Nanobody mutations at a strand-rich site on a bacterial dehydratase

The site posed a problem of mixed chemistry: its strands and short loops set acidic, basic and nonpolar side chains close together, and a binder covering one kind had to accommodate the others. The target was the 3-hydroxyacyl-[acyl-carrier-protein] dehydratase from Dyadobacter, and the binder was a 126-residue nanobody. All structures and binding outcomes described here came from computation, and none was measured.

Target sequence: MFLNSLYTVRSIDQEEGVIMAEIRLDASHPIYRGHFPGMPVTPGVIQLEIVKEIMQQHLGRKLRLKNMRTCKFLQILNPEETPVVNIGIKFTDGEFLEVMSSGSFKETVYFKAQSSYA

Starting nanobody: QVQLVESGGGLVQAGGSLRLSCAASGNISSIYKMGWYRQTPGSQRELVATIIRIAAFDAGNTNYVDSVKGRFTISGDNAKNTVYLQMSSLKPEDTAVYYCNLSTRLRGGPGGPDYWGQGTQVTVSS

Folding the sequences together gives this model.
């Protein structure tokens, strides 16, 4: 679990089927020592785990990834350059939870994904 | 610094149709809400329709005020950062100045600006 360790949620906003969260990354977190001296990089799987953690906490339910339909990492997420990230989540709850998610700051999109969860 | 450019207003007979357009440009967040509001003299601006966009995805969540449901449709062109309001079965009570709005917050919070267009007149004659 990375919440309150790697990142904190600074604010969260919700309407029906939409979650928008502003998070702050901790550039001093131990994962950045192995990824890489002088140029810290947030691994893509951790970016996706952050999305899952935000959804689980805000929806109050456990989620298990069923399908990663698309996943693109568009820019390197360096917590020293970009400590604040906006996580946007659009979801539709049916047989499975269908999710569209992104991480961005200002004009830059760092990742986007389409996935389903049980 | 976001700019909104509106077009499509005019005079139309009751039962007619108009299509409003609003193109957004500038430093736009990857997540934003666009919408249309309308105002008659002496009243507050009334929400008409909104659409929420998350970057690179075509689908957006829409919402409408009850008085226009089934008659108006909001849609977006994500490649152009443009939203449209297709207005059908127009009534004299739809006469108003229509304003485009863009917000980067779902709820109006302190410090986050709403951006507004200059407004376009829609007049529906009986």
């Amino acid at each position: 679990m990375f919440l309150n360790s790697l990142y904190t949620v600074r604010s969260i906003d919700q309407e029906e089927g939409v979650i928008m969260a502003e998070i702050r990354l901790d550039a001093s977190h131990p994962i950045y020592r192995g990824h890489f001296p002088g140029m810290p990089v947030t691994p893509g799987v951790i970016q996706l785990e952050i999305v899952k953690e935000i959804m689980q906490q805000h929806l109050g339910r456990k989620l298990r990834l069923k399908n990663m339909r698309t996943c693109k990492f568009l820019q390197i997420l360096n917590p020293e350059e970009t400590p604040v990230v906006n996580i946007g989540i659009k979801f539709t709850d049916g047989e499975f939870l269908e999710v569209m998610s992104s991480g961005s700051f200002k004009e830059t999109v760092y990742f986007k994904a389409q996935s389903s969860y049980a | 610094q976001v700019q909104l450019v509106e077009s499509g207003g005019g005079l139309v007979q009751a039962g007619g149709s108009l299509r409003l357009s609003c193109a957004a440009s500038g430093n736009i967040s990857s997540i934003y809400k666009m919408g249309w509001y309308r105002q008659t003299p002496g009243s507050q601006r009334e929400l008409v329709a909104t659409i929420i966009r998350i970057a690179a995805f075509d689908a957006g969540n829409t919402n409408y005020v009850d008085s226009v449901k089934g008659r108006f449709t909001i849609s977006g062109d994500n490649a152009k950062n443009t939203v449209y309001l297709q207005m059908s079965s127009l009534k004299p009570e739809d006469t108003a100045v229509y304003y485009c709005n863009l917000s980067t917050r779902l709820r109006g919070g302190p410090g986050g600006p709403d951006y507004w267009g200059q407004g376009t007149q829609v007049t529906v004659s009986s």

Residues were numbered sequentially along each chain, not by an antibody scheme. The starting design could not be placed on the target with confidence. Each mutant was made from the best design so far and compared with it.

I28S, in CDR1, was predicted to be beneficial and was carried forward. The model now gave a credible complex, in which binder S28 lay against target E107. A small polar residue plausibly suited this charged loop better than isoleucine, although there was no reliable earlier pose for comparison.

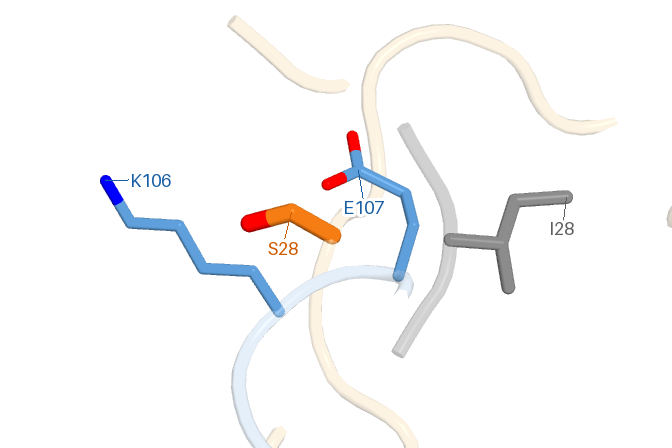
I28S near target K106 and E107, with the old side chain in gray, the new one in orange and target residues in blue. Here and below, any dashes link polar atoms that lie close in one sampled model; a bond that most other predictions lack is treated as absent in the text.

Y32K, also in CDR1, came out ahead in the prediction and was kept. The tyrosine had made no consistent contact, whereas the lysine formed a salt bridge with target D13 and rested against target M20. Lysine's charged tip and hydrocarbon stem probably suited this pairing of an acid and a nonpolar residue. The pose also shifted: binder S29 reached target K106, binder A55 gained a backbone hydrogen bond to target S102, and binder I31 left target M20.

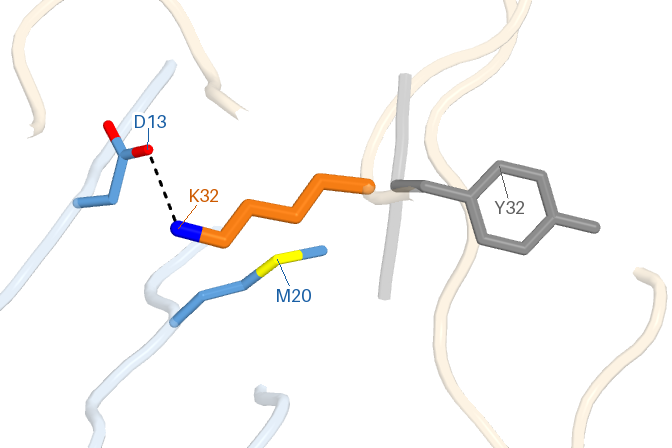
Y32K with target D13 and M20.

The predicted effect of I52V, in CDR2, was positive, and this mutant became the best design so far. Isoleucine had touched target E15 and V18, while valine touched only V18. Removing one carbon may have eased crowding beside the glutamate while preserving the nonpolar contact.

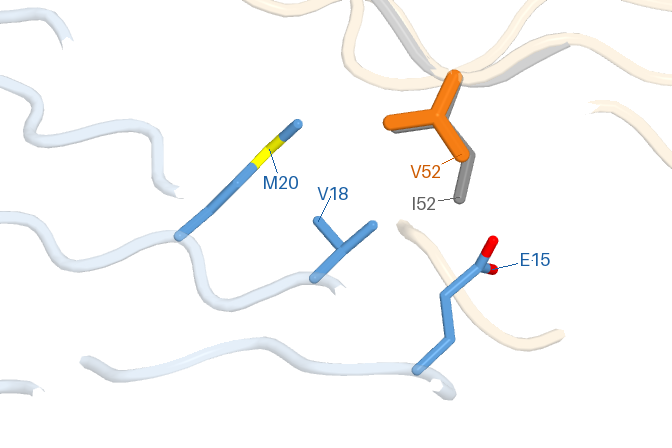
I52V with target E15, V18 and M20.

G108I, in CDR3, was predicted to be neutral and was not adopted. Neither residue engaged the target consistently, so the added hydrophobic bulk apparently had nothing to bind.

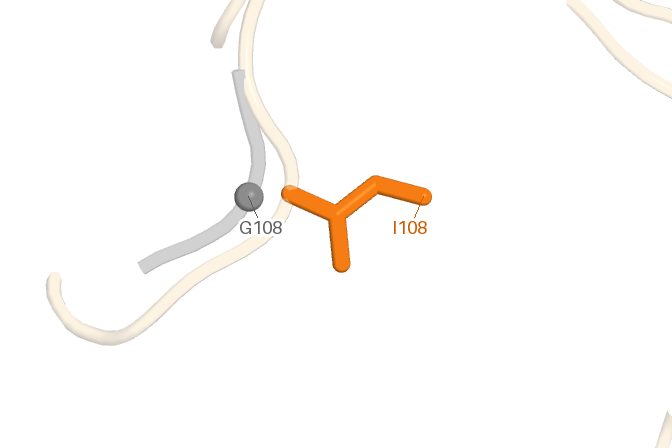
G108I, with no target residue near enough to be drawn.

L106D, in CDR3, was predicted to be strongly deleterious. The leucine had nestled among target D13, Q14, E15, V18 and M20 and made a backbone hydrogen bond to D13. Aspartate held none of these contacts, and the pose moved, bringing binder K33 into closer packing with target E15. A carboxylate was probably a poor substitute on a nonpolar patch bordered by two acids.

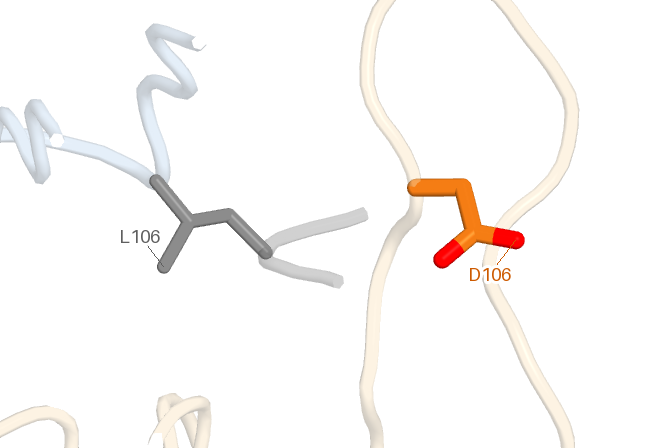
L106D, with the old binder laid onto the new pose and no target residue within drawing range.

L106R also fell far behind in the prediction. Arginine lost all of the leucine's contacts and the binder shifted. Binder K33, V52 and I54 picked up packing with target E15, E16 and I89, respectively, while binder S29 left target K106. Since both charges fared badly, the loss of leucine's nonpolar fit seemed a better explanation than repulsion alone.

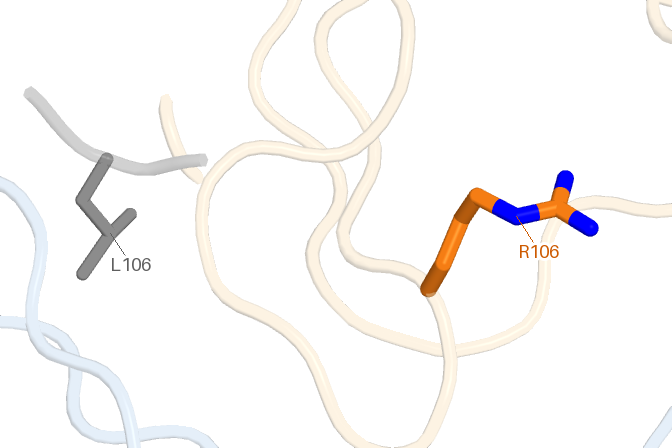
L106R, with the old binder laid onto the new pose and no target residue close enough to show.

K33Y/A56W/R105N, spanning all three CDRs, was predicted to be severely damaging, and no reliable complex emerged. Binder K33 had formed a salt bridge with target E15, and binder R105 had only grazed target D13. Binder A56 had sat against target V109 and K112, with a backbone hydrogen bond to the latter. Losing the salt bridge or forcing tryptophan into alanine's space could each have been costly, but the mutations were not separated.

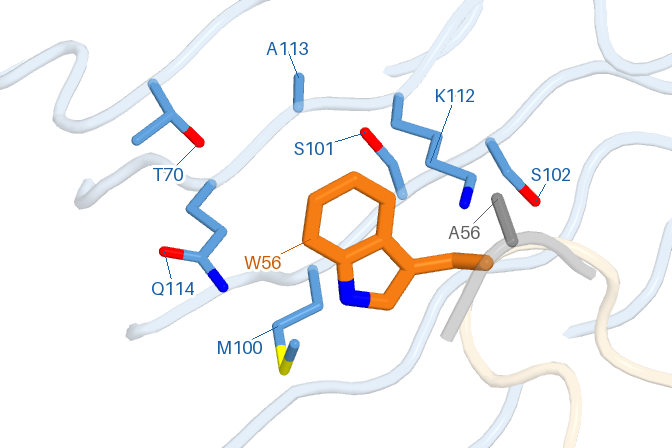
A56W with surrounding target residues, including M100, S102, K112 and Q114.

L106Y was far inferior by the score. The leucine's contacts around target V18 and M20 gave way to a complex that could not be modelled with confidence. The patch evidently needed more than hydrophobic bulk, and tyrosine's flat ring and hydroxyl may not have fitted where a branched chain had.

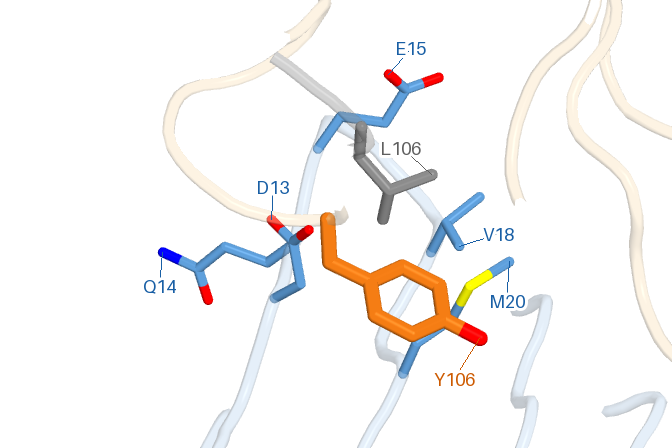
L106Y laid onto the earlier design's pose, with target D13, Q14, E15, V18 and M20.

The predicted effect of I54N/T104K/L106F was strongly negative, again without a trustworthy pose. Binder I54 in CDR2 had lain against target G88, and binder T104 in CDR3 had brushed target D13. Replacing binder L106 with another aromatic residue echoed the tyrosine result, but the other two mutations could have contributed.

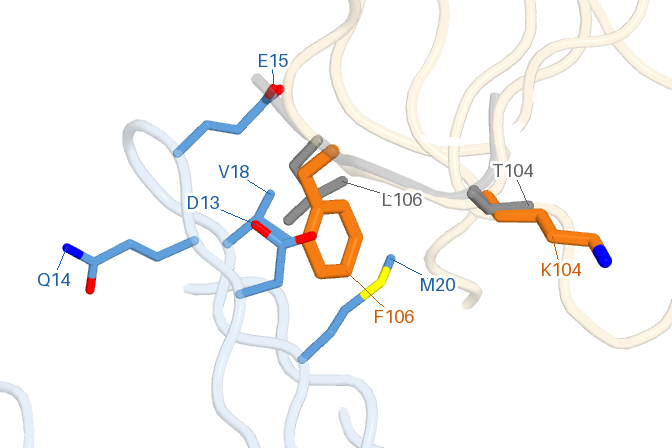
L106F and T104K laid onto the earlier design's pose, with target D13, Q14, E15, V18 and M20.

R53N, in CDR2, was predicted to be highly deleterious. Both residues made only marginal contact with target M20, and the one contact lost lay elsewhere, between binder S29 and target K106. These small differences did not explain so large a penalty.

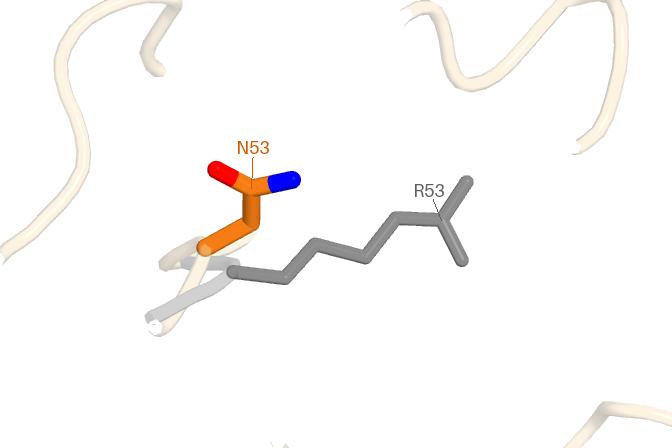
R53N, with no target residue near enough to appear.

R53K/A56G/G108I was predicted to be advantageous, and all three mutations were carried forward. Binder K53 skimmed target M20 as the arginine had, and binder I108 remained away from the target. Binder G56 kept the backbone hydrogen bond to target K112 but gave up alanine's packing with V109 and K112. Because G108I alone had been neutral, the gain more likely arose in CDR2, perhaps because glycine let the backbone settle against the target strand. Neither R53K nor A56G was isolated, however.

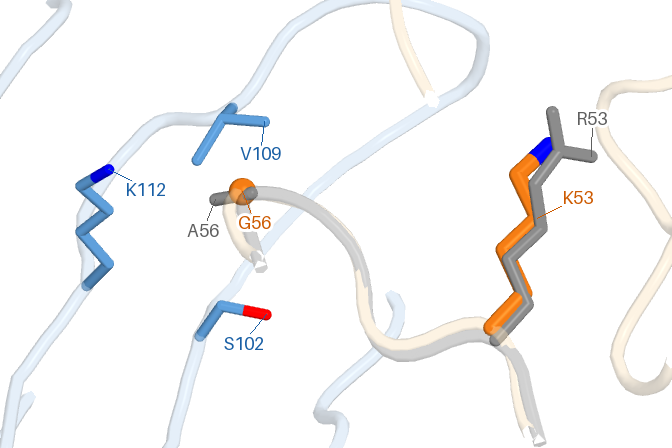
A56G and R53K, with target S102, V109 and K112.

K53W came out behind in the prediction. Tryptophan made no more of target M20 than lysine had. Binder I54 gained contact with target I89, but binder S29 left target K106 and binder K32 lost its packing with target D13. Taken with R53N, this suggested that a long, positive side chain at position 53 helped indirectly, perhaps by supporting the neighbouring loops.

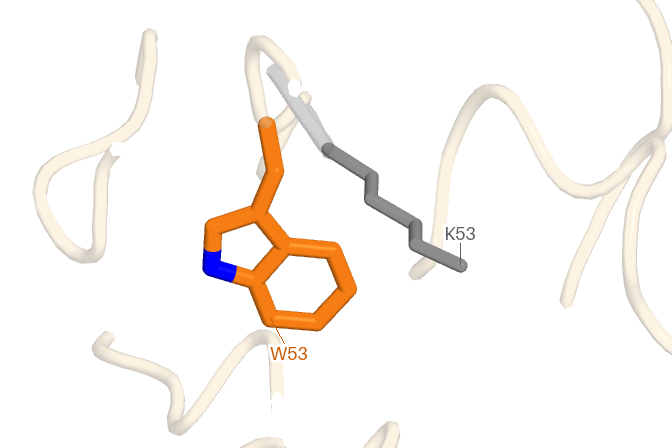
K53W, with no target residue within drawing range.

K32Y/V52I/K53R, which restored three starting residues, was predicted to be very damaging. Binder Y32 lost the salt bridge to target D13 and the contact with target M20. Binder I52 still met target V18, while binder R53 drifted clear of the target. In the shifted pose, binder S28 and S30 reached target N86, and S28 replaced S29 against target K106. Binder framework residue N61 lost its hydrogen bond to the target E16 backbone and its contact with V18. The result agreed with the earlier gains from Y32K and I52V, without apportioning the loss.

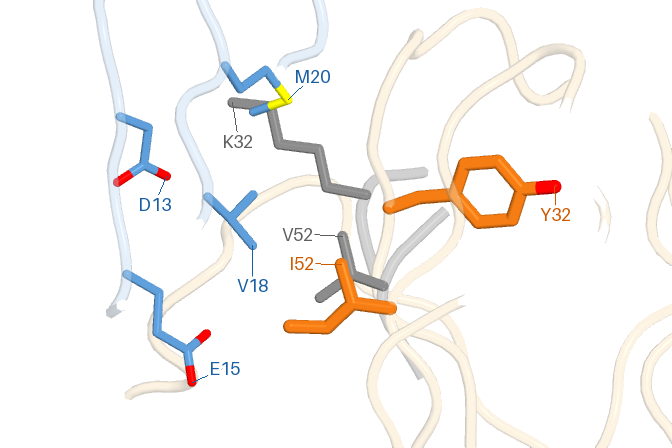
V52I and K32Y, with target D13, E15, V18 and M20.

L106N had a large negative predicted effect. The pose changed, and asparagine merely brushed target S11 in place of the leucine's whole set of contacts. Its size was close to leucine's, so polarity was the likelier problem.

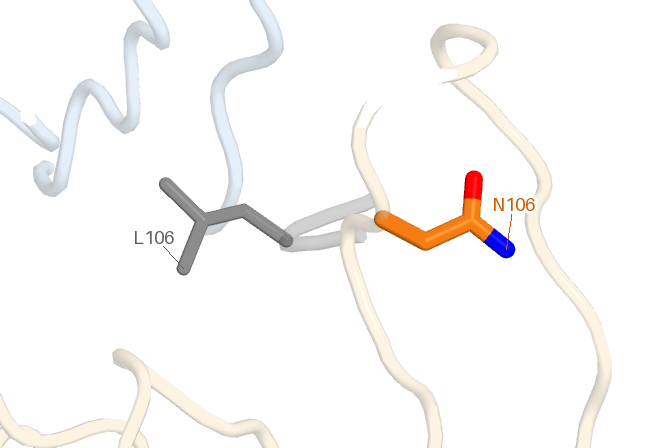
L106N, with the old binder laid onto the new pose and no target residue close enough to be drawn.

L106G was likewise far inferior by the score. Glycine kept only faint contact with target D13 and M20, and the backbone hydrogen bond to D13 disappeared. Binder K32 also lost its salt bridge and packing with target D13, and binder R107 its hydrogen bond to the target Q14 backbone. The leucine therefore appeared to hold nearby polar interactions in place as well as covering the patch.

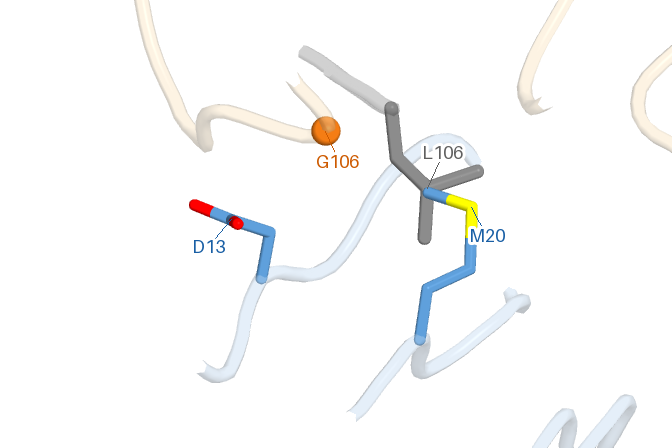
L106G with target D13 and M20.

V52I/K53R/P110S was predicted to be deleterious. Binder residues 52 and 53 kept the same partners, and position 110 in CDR3 made no lasting contact either way. Binder I54 gained target I89 and K90, but binder S29 left target K106, and binder N61 and R107 lost their hydrogen bonds to the target backbone. The penalty was smaller than for K32Y/V52I/K53R, consistent with the value of binder K32, although the share due to P110S was unknown.

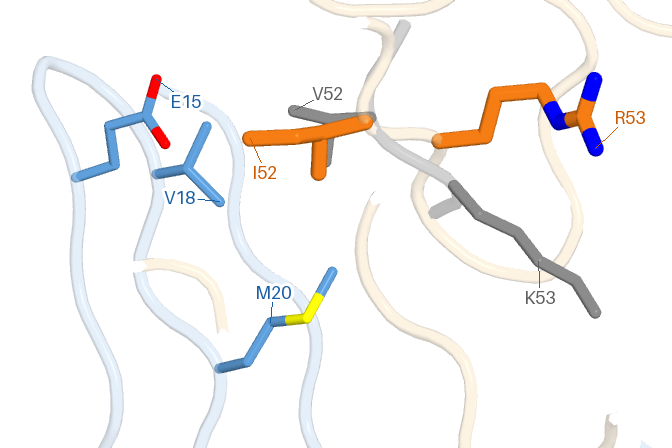
V52I and K53R, with target E15, V18 and M20.

The best design overall carried I28S/Y32K/I52V/R53K/A56G/G108I. It was predicted to be far superior to the start, and its interface was modelled with confidence.

Final nanobody: QVQLVESGGGLVQAGGSLRLSCAASGNSSSIKKMGWYRQTPGSQRELVATIVKIAGFDAGNTNYVDSVKGRFTISGDNAKNTVYLQMSSLKPEDTAVYYCNLSTRLRIGPGGPDYWGQGTQVTVSS

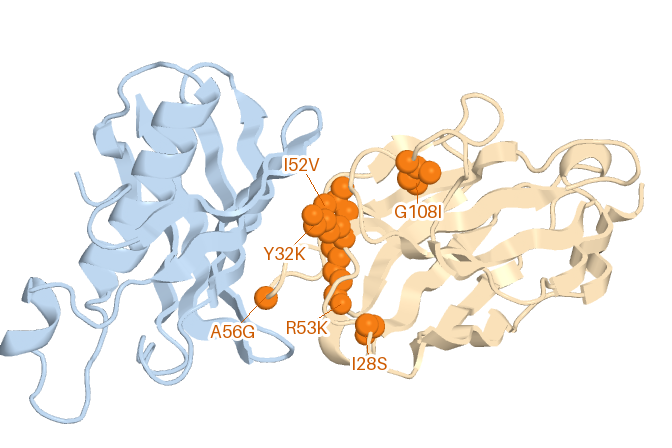
The final complex, with the target in pale blue, the binder in pale orange and side chains that differ from the start as orange spheres.

The predictions favored a binder anchored by leucine at position 106, covering target V18 and M20 and hydrogen-bonding through its backbone to target D13. Around it, they favored binder K32 and K33 paired with target D13 and E15, and a compact binder V52 against target V18. Binder N61 and R107 added hydrogen bonds to the backbone of target E16 and Q14. Across the site, binder A55 and G56 made backbone hydrogen bonds to target S102 and K112, while binder F57, which was never varied, lay against target M100, K112 and Q114. Serine was preferred to isoleucine at binder position 28, with neighbouring S29 meeting target K106, and a positive residue was preferred at position 53 despite its slight contact. The changes to avoid were charged, polar, aromatic or glycine replacements for binder L106, tyrosine at 32, asparagine or tryptophan at 53 and, less certainly, bulk at 56.